Designing a minibinder against ribosomal protein bL9

A leucine sits on a long helix of the bacterial large ribosomal subunit protein bL9, a nonpolar side chain in a stretch crowded with glutamates and arginines. That helix and the loop after it form most of the site for our 93-residue minibinder. Nothing here rests on binding measurements; every structure and effect is a prediction.

The target sequence: MKVVLRSDVEGVGYKGDIVDISDGFAQNRLIPQGLAFKATPGAEREAERMRNSRELKAAEERSVAEEMAARLTEKSITISMNAGEGGKLFGSVTTSDIATALETQANVTLNRKDLQLSETIKEVGSYEVMARPHPDVEFSVAIEVVADSE

The starting binder: GESREERVRRLYRDRRRVLRLLAEYLETGDPRLEKEMLRILRKYGVPPDLESALRKIFTQKDPEVRAAYIRLFIRQLAEFVSEAAERIRREGQ

This is the structural model for those sequences.
């Protein structure tokens, strides 16, 4: 029996998949539990449209993330902080500071939790910070930390 | 004058335009969108198999067959763009 899955089912398939399974498994387990419904020709056409839309949306989300990486190629983000003599900052650079600089200086919107600092940034200098806006897209962001003129 | 990295950035923007045009086709069924998608892709030397997959999306009447070509096109487009970006970056090394 062909069914359309309403939910991910381990060993069977993912939500929206059309699968051919035993009549007993479908009629006695999946359908009564609301995990699937019988694939009629109309339901199959709707499921295919839904799968196409999901796949295209997933490709678009990855494409947005890859475009972010491409926008930042050969670019350095500048963060100005108060510093004392020797270039030691009075505070530290946070992921929020980096996210704000990315938006204002590169027109890249990244969630601060998608940024990873390997070390605390407490001095002026050049740093690379890892960004992962998508599970399959990871890139480094070059930042330059400079002292405020005041 | 366009640098290698500027060409790569344009390639990624153009891939995003192609995906948006395909999404518009899924919503409207407008067959004229194929010409615009091809125009964009041909700027980068589109492979015959990618062009063929795109053509099949716009000519297949069987929804299941069209869906299969949509999935194929999406995968081939990603592979093509990745390879094109590498080619552009490696020129002159």
């Amino acid at each position: 029996m062909k069914v359309v899955l309403r939910s991910d089912v381990e060993g069977v398939g993912y939500k929206g998949d059309i699968v051919d399974i035993s009549d007993g498994f479908a009629q006695n387990r999946l359908i009564p539990q609301g995990l699937a419904f019988k694939a009629t020709p109309g339901a199959e056409r709707e499921a295919e449209r839904m799968r196409n839309s999901r796949e295209l949306k997933a490709a678009e989300e990855r494409s947005v993330a890859e475009e972010m990486a491409a926008r930042l190629t050969e670019k350095s983000i500048t963060i100005s902080m108060n510093a004392g003599e020797g270039g030691k900052l009075f505070g530290s650079v946070t992921t929020s500071d980096i996210a704000t600089a990315l938006e204002t200086q590169a027109n890249v919107t990244l969630n601060r939790k998608d940024l990873q600092l390997s070390e605390t940034i407490k001095e002026v200098g050049s740093y690379e910070v890892m960004a992962r806006p998508h599970p399959d897209v990871e890139f480094s962001v070059a930042i330059e930390v400079v002292a405020d003129s005041e | 004058g366009e640098s290698r990295e500027e060409r790569v950035r344009r390639l990624y923007r153009d891939r995003r335009r192609v995906l948006r045009l395909l999404a518009e086709y899924l919503e409207t069924g407008d067959p004229r969108l194929e010409k615009e998608m091809l125009r964009i892709l041909r700027k980068y030397g589109v492979p015959p198999d990618l062009e063929s997959a795109l053509r099949k999306i716009f000519t297949q009447k069987d929804p299941e067959v069209r869906a299969a070509y949509i999935r194929l096109f999406i995968r081939q487009l990603a592979e093509f763009v990745s390879e094109a970006a590498e080619r552009i970056r490696r020129e002159g090394q």

The leucine is target L56, and the binder faces its helix with helices 1 and 4. Each design makes one or more swaps in the parent sequence, meaning the best binder so far, and is compared with it.

1. What happens with E5I, which trades a glutamate early in binder helix 1 for isoleucine? The swap is predicted to be neutral, and the parent sequence stays. Binder E5 lies against target T73 and E74, close to the negative charge of the latter. Isoleucine removes that repulsion and still touches E74, but loses T73, while binder R9 gains hydrogen bonds to the target backbone at A70 and R71. These changes may simply offset one another.

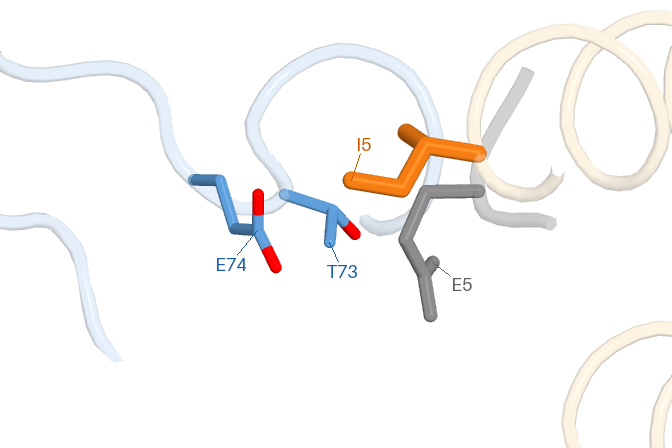
E5I beside target T73 and E74, with the old side chain in gray, the new one in orange and target residues in blue. These views use one predicted model apiece and draw its polar contacts as dashes; some don't hold up in repeat predictions, and the text doesn't count them.

2. And if we keep the charge but shorten the side chain, with E5D? The calculation again shows no clear preference, so E5 remains. Aspartate leaves target T73 and E74 for a salt bridge with target K75. Elsewhere, binder R89 reaches target T73, while binder R9 and R13 lose contact with target A70 and E67, respectively. A new salt bridge need not bring a net gain.

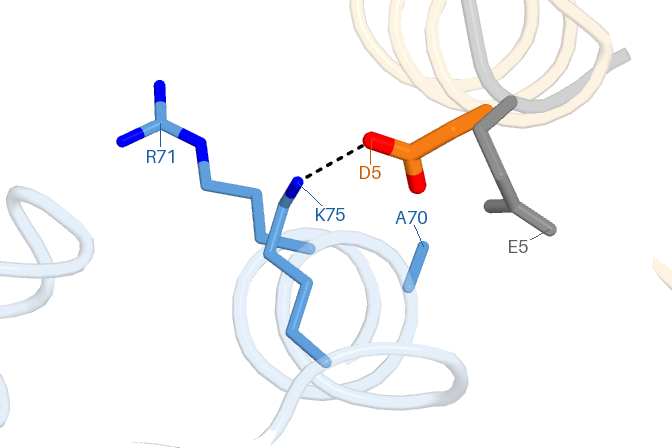
E5D near target A70, R71 and K75, with the old binder laid onto the new pose.

3. How does the binder take L19F with I74V, a larger side chain in helix 1 and a smaller one in helix 4? The pair is predicted to be deleterious and is dropped. In the parent sequence, L19 rests on target A59, and I74 on target E55 and L56. The new design cannot be placed on the target reliably, so we have no contacts to explain the loss or to separate the swaps.

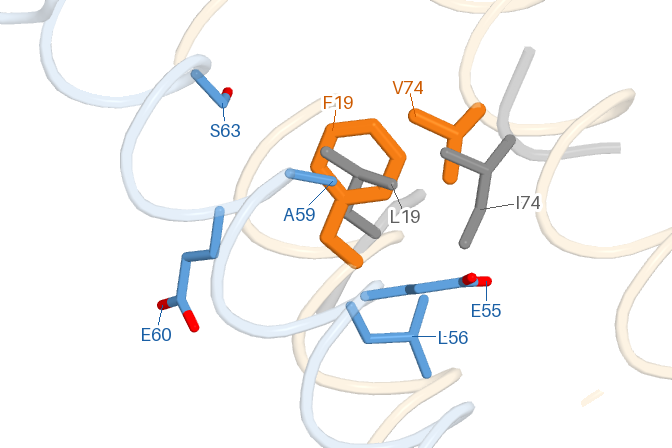
L19F and I74V with target E55, L56, A59, E60 and S63.

4. What about L26F, farther along binder helix 1? This swap is strongly favored by the calculation, and the design becomes the parent sequence. Leucine only grazes target N52 and L56, whereas phenylalanine settles against both and reaches target R49. The larger ring probably fills space that leucine leaves open, covering more of the nonpolar target L56. Binder E27 also gains a hydrogen bond to target S53 and binder R16 meets target E60, although binder E5 leaves target T73 and E74.

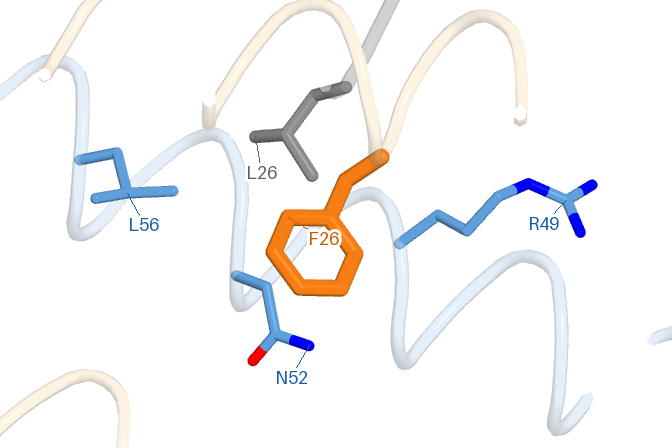
L26F with target R49, N52 and L56.

5. Does removing a hydroxyl group from binder helix 1, with Y12F, make a difference? The predicted effect is neutral, and the swap is not adopted. Tyrosine lies against target E67 and A70; phenylalanine keeps both and adds target E66. The ring, it seems, supplies what this position contributes.

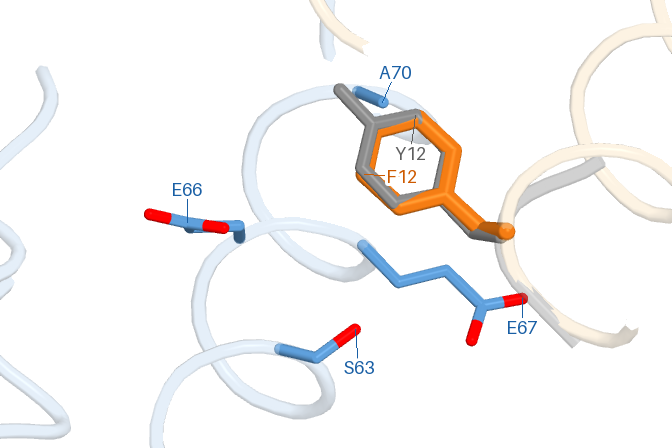
Y12F with target S63, E66, E67 and A70.

6. Suppose Y12F comes together with A23K in helix 1, and A67H and S82R in helix 4? The combination is expected to enhance affinity, and all four swaps enter the parent sequence. Binder F12 again touches target E66, E67 and A70. Where the alanines scarcely reach the target, K23 now lies along target S53 and L56, and H67 meets target R51 and E55. Binder R82 finds no lasting partner, and binder E27 loses its bonds to target S53 and K57. Since Y12F alone is neutral, the longer reach at 23 and 67 is a plausible explanation, but neither swap is isolated.

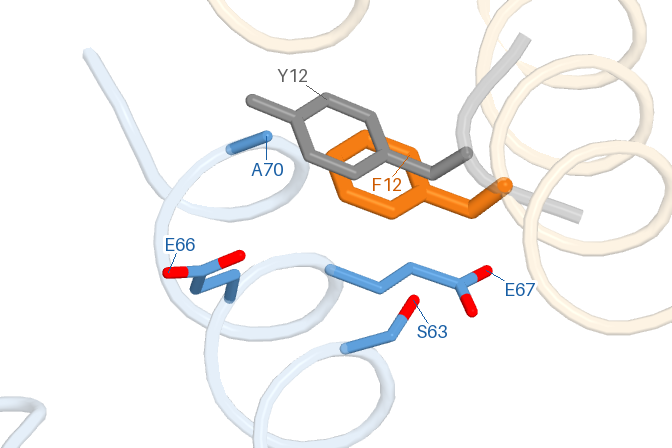
Y12F, one of the four swaps, with target S63, E66, E67 and A70.

7. What does an aromatic ring do in the middle of binder helix 1, with R16Y? It is expected to reduce affinity sharply, so arginine stays. Binder R16 stretches along target E60, S63 and V64 and forms a salt bridge with target E67. Tyrosine retains only the E60 contact, and binder R20 loses its own salt bridge to that glutamate. This acidic patch appears to suit a long, flexible side chain with a positive tip.

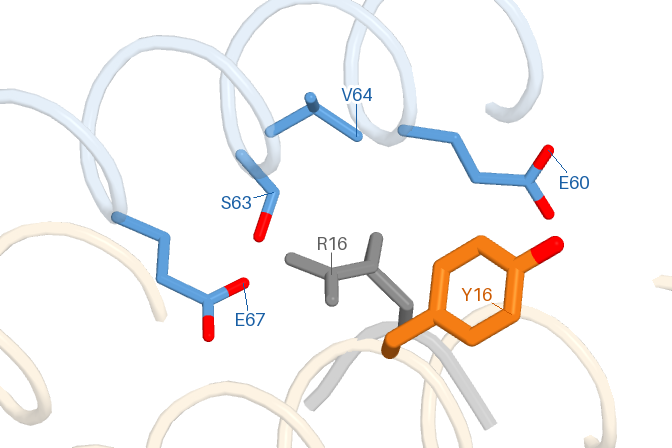
R16Y with target E60, S63, V64 and E67.

8. How do R15Y in helix 1 and H67L in helix 4 fare together? They are predicted to be neutral, leaving the parent sequence as it is. Tyrosine keeps the contact with target S63 but gives up the salt bridge to target E66, and leucine keeps target R51 but loses E55. Binder A78 gains a contact with target R62, while binder R16 loses target E60 and V64. The salt bridge from position 15 looks dispensable, though one swap could be masking the other.

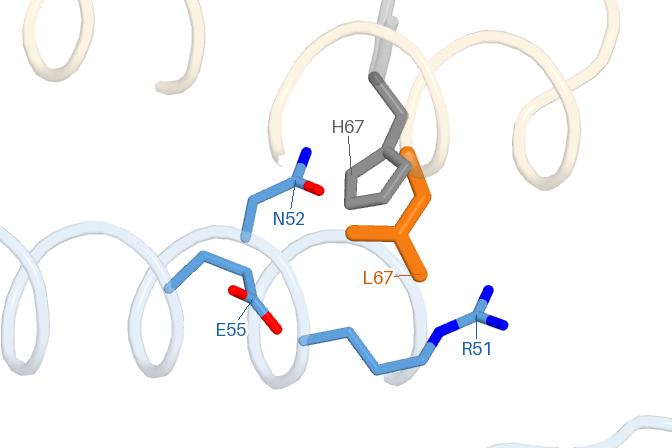
H67L with target R51, N52 and E55.

9. What follows from F26L, paired with Q93M at the binder's C-terminus? The predicted effect is strongly negative, and neither swap is kept. Leucine touches target N52 but loses the ring's contact with target L56. Methionine cannot reproduce the hydrogen bond from binder Q93 to target E74 and makes no stable contact. Design 4 suggests that losing the ring accounts for much of the damage, although the terminal swap may add to it.

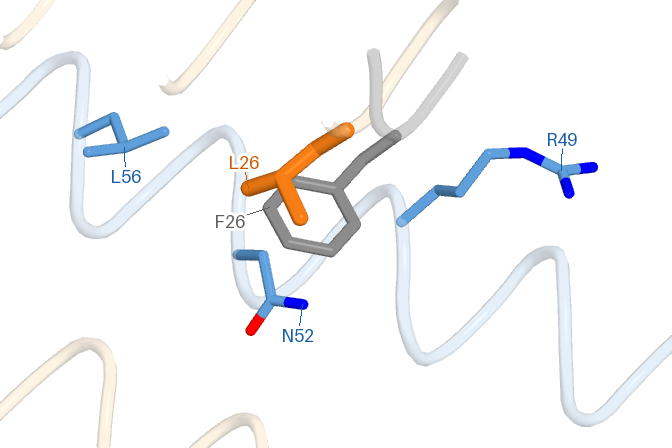
F26L with target R49, N52 and L56.

10. Now take R20K in helix 1, P63W and I70H in helix 4, and Q93N in the tail: what do you expect? The calculation strongly disfavors this design, and it is discarded. In the parent sequence, R20 forms a salt bridge with target E60, P63 touches target E48, I70 sits against target N52 and L56, and Q93 bonds to target E74. None of the replacements holds a contact, and the binder shifts on the target. With so much changing at once, we cannot blame any single swap.

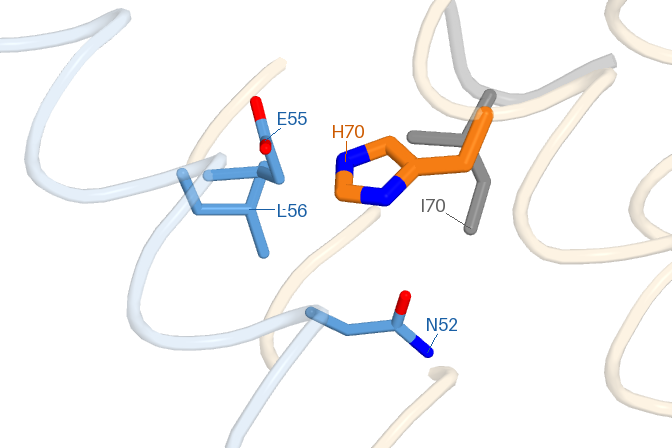
I70H with target N52, E55 and L56.

11. What comes of A78K, which puts a lysine on binder helix 4? The swap is predicted to be deleterious, so alanine remains. Alanine only brushes target E66, while lysine lies against it and forms a salt bridge. However, the new charge also sits near target R62, and binder H67 loses contact with target E55. Repulsion from the arginine may outweigh the bridge, a reason to check every charged neighbor of a new side chain.

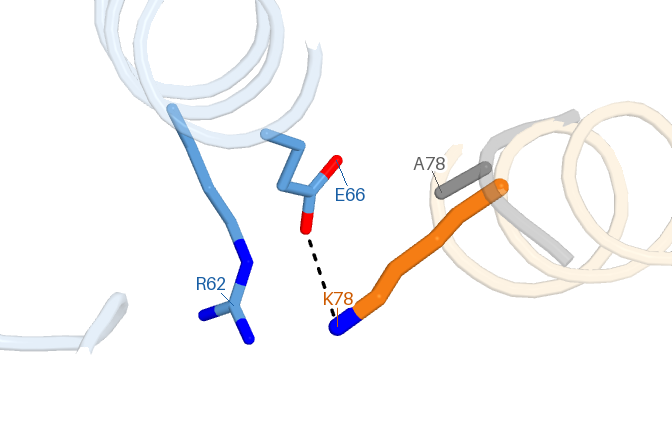
A78K with target R62 and E66.

12. What if R16D reverses a charge in binder helix 1? A large reduction in affinity is predicted, and the parent sequence stands. Aspartate holds none of arginine's contacts with target E60, S63, V64 and E67. It is probably too short, and repelled by the glutamates as well. Since uncharged tyrosine also fares badly, the loss of arginine's own interactions is the likely common cause.

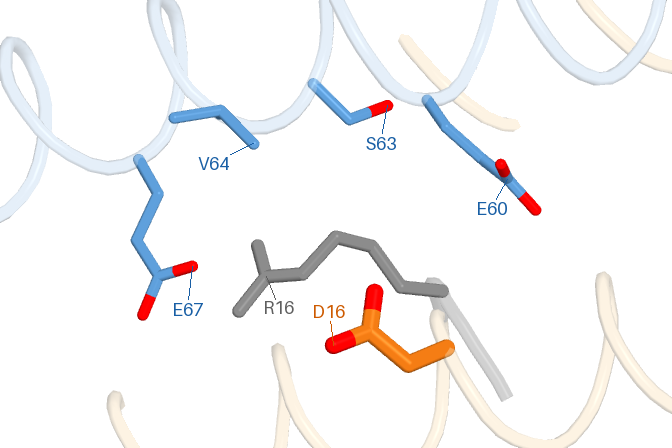
R16D with target E60, S63, V64 and E67.

13. Where do E5M in helix 1 and I70T in helix 4 leave us? The calculation neither favors nor disfavors the pair, and it is not carried forward. Methionine exchanges the salt bridge that binder E5 now makes with target K75 for nonpolar contact along target R71 and K75. The smaller threonine keeps target L56 but loses N52, which gains a hydrogen bond from binder H67. Both positions seem to allow some latitude.

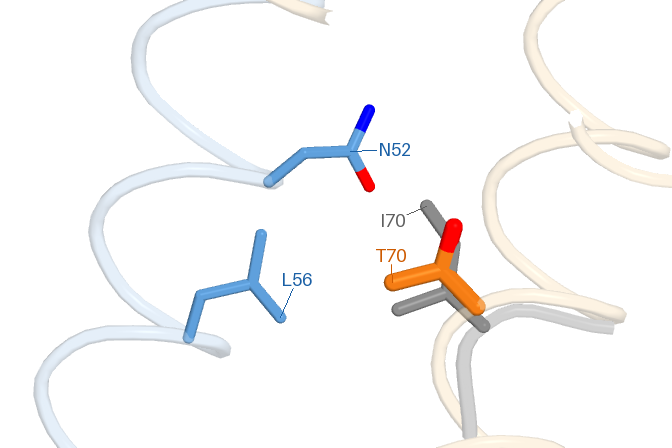
I70T with target N52 and L56.

14. How does added positive charge play out with E64K in helix 4 and Q93R in the tail? This design is predicted to be highly deleterious and is set aside. The salt bridge from binder E64 to target R51 disappears, as does the hydrogen bond from binder Q93 to target E74, and neither new residue settles on a partner. Lysine may be repelled by target R51, but the share of each swap is unknown.

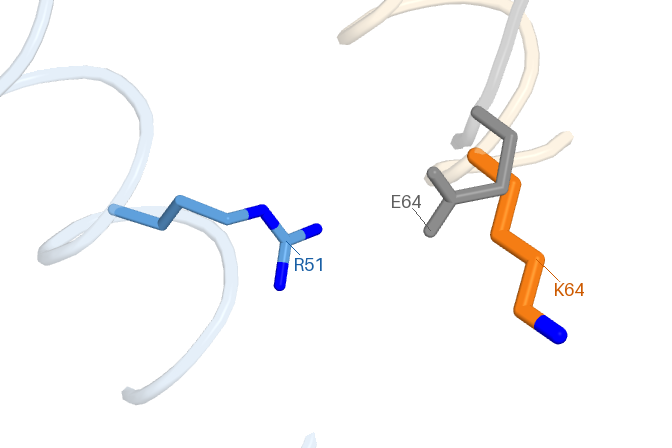
E64K with target R51.

15. And if two arginines become amides, with R15Q in helix 1 and R89N in helix 4? The predicted effect is positive, and both swaps join the parent sequence. Glutamine gives up the salt bridge to target E66 and forms a hydrogen bond with target S63. Asparagine preserves the hydrogen bond to the backbone of target A70 while losing target T73. Binder H67 also gains a hydrogen bond to target E55, and binder Q93 lies more closely against target E74. Shorter polar side chains may let the helices seat better, though neither swap can be credited alone.

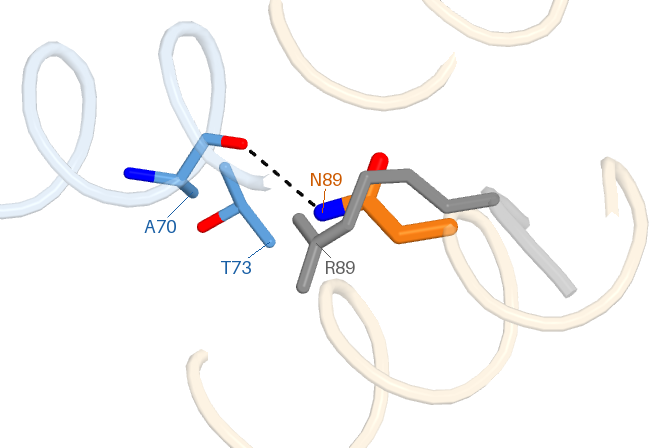
R89N with target A70 and T73.

16. What is the result of R16M in helix 1 along with E64P, R71L and N89D in helix 4? The set is disfavored by the calculation and is not kept. Methionine touches target E60 but loses arginine's hydrogen bond to target S63 and salt bridge to target E67. Proline removes the bridge to target R51, leucine maintains the contact with target E55, and aspartate trades the backbone bond at target A70 for contact with T73. A new salt bridge from binder R4 to target E74 apparently does not compensate. The result fits the other swaps at 16 without isolating that position.

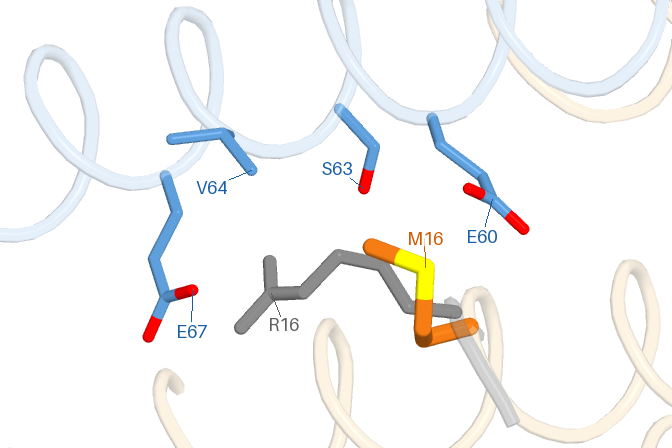
R16M with target E60, S63, V64 and E67.

17. Does it matter which ring helix 4 carries, if we make H67F? The swap is predicted to be neutral, so histidine stays. Phenylalanine lies against target R51 and E55 as histidine does, but cannot make the hydrogen bond to E55. Meanwhile, binder R71 gains a salt bridge to that glutamate, and the backbone of binder P63 bonds to target R51, perhaps making up the difference.

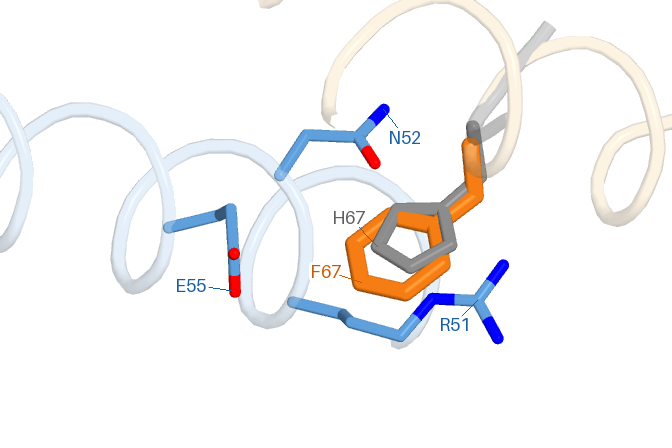
H67F with target R51, N52 and E55.

The best binder overall is design 15, carrying Y12F, R15Q, A23K, L26F, A67H, S82R and R89N. The calculation strongly favors it over the starting binder, and its interface is predicted with confidence.

Its sequence: GESREERVRRLFRDQRRVLRLLKEYFETGDPRLEKEMLRILRKYGVPPDLESALRKIFTQKDPEVRHAYIRLFIRQLAEFVREAAERINREGQ

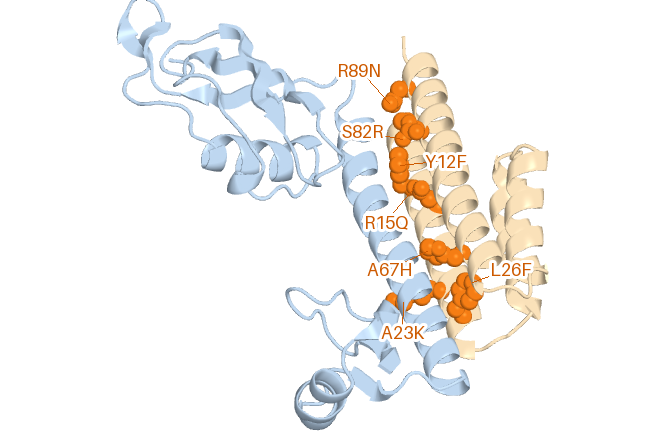
The final complex, with the target in pale blue, the binder in pale orange and side chains that differ from the start as orange spheres.

So what does this target want from a binder? The predictions most clearly favor phenylalanine at binder position 26, covering target N52 and L56, and arginine at position 16, reaching past target S63 and V64 to E67. Single swaps support both. Binder L22, K23 and I74 complete the cover around target L56, while binder L19 meets target A59 and binder R20 pairs with target E60.

Around this core, the favored design has an aromatic ring at binder position 12, a side chain larger than alanine at 67, and hydrogen-bonding amides at 15 and 89. Tyrosine or phenylalanine serves at 12, and histidine or phenylalanine at 67, while position 5 tolerates varied chemistry. Binder E64 and Q93 look worth keeping for their bonds to target R51 and E74, though the evidence for them, as for the amides at 15 and 89, comes only from combined swaps.

The predictions argue against returning to leucine at 26, replacing the arginine at 16, combining L19F with I74V, and placing a lysine at 78, where a salt bridge to target E66 also brings positive charge close to target R62.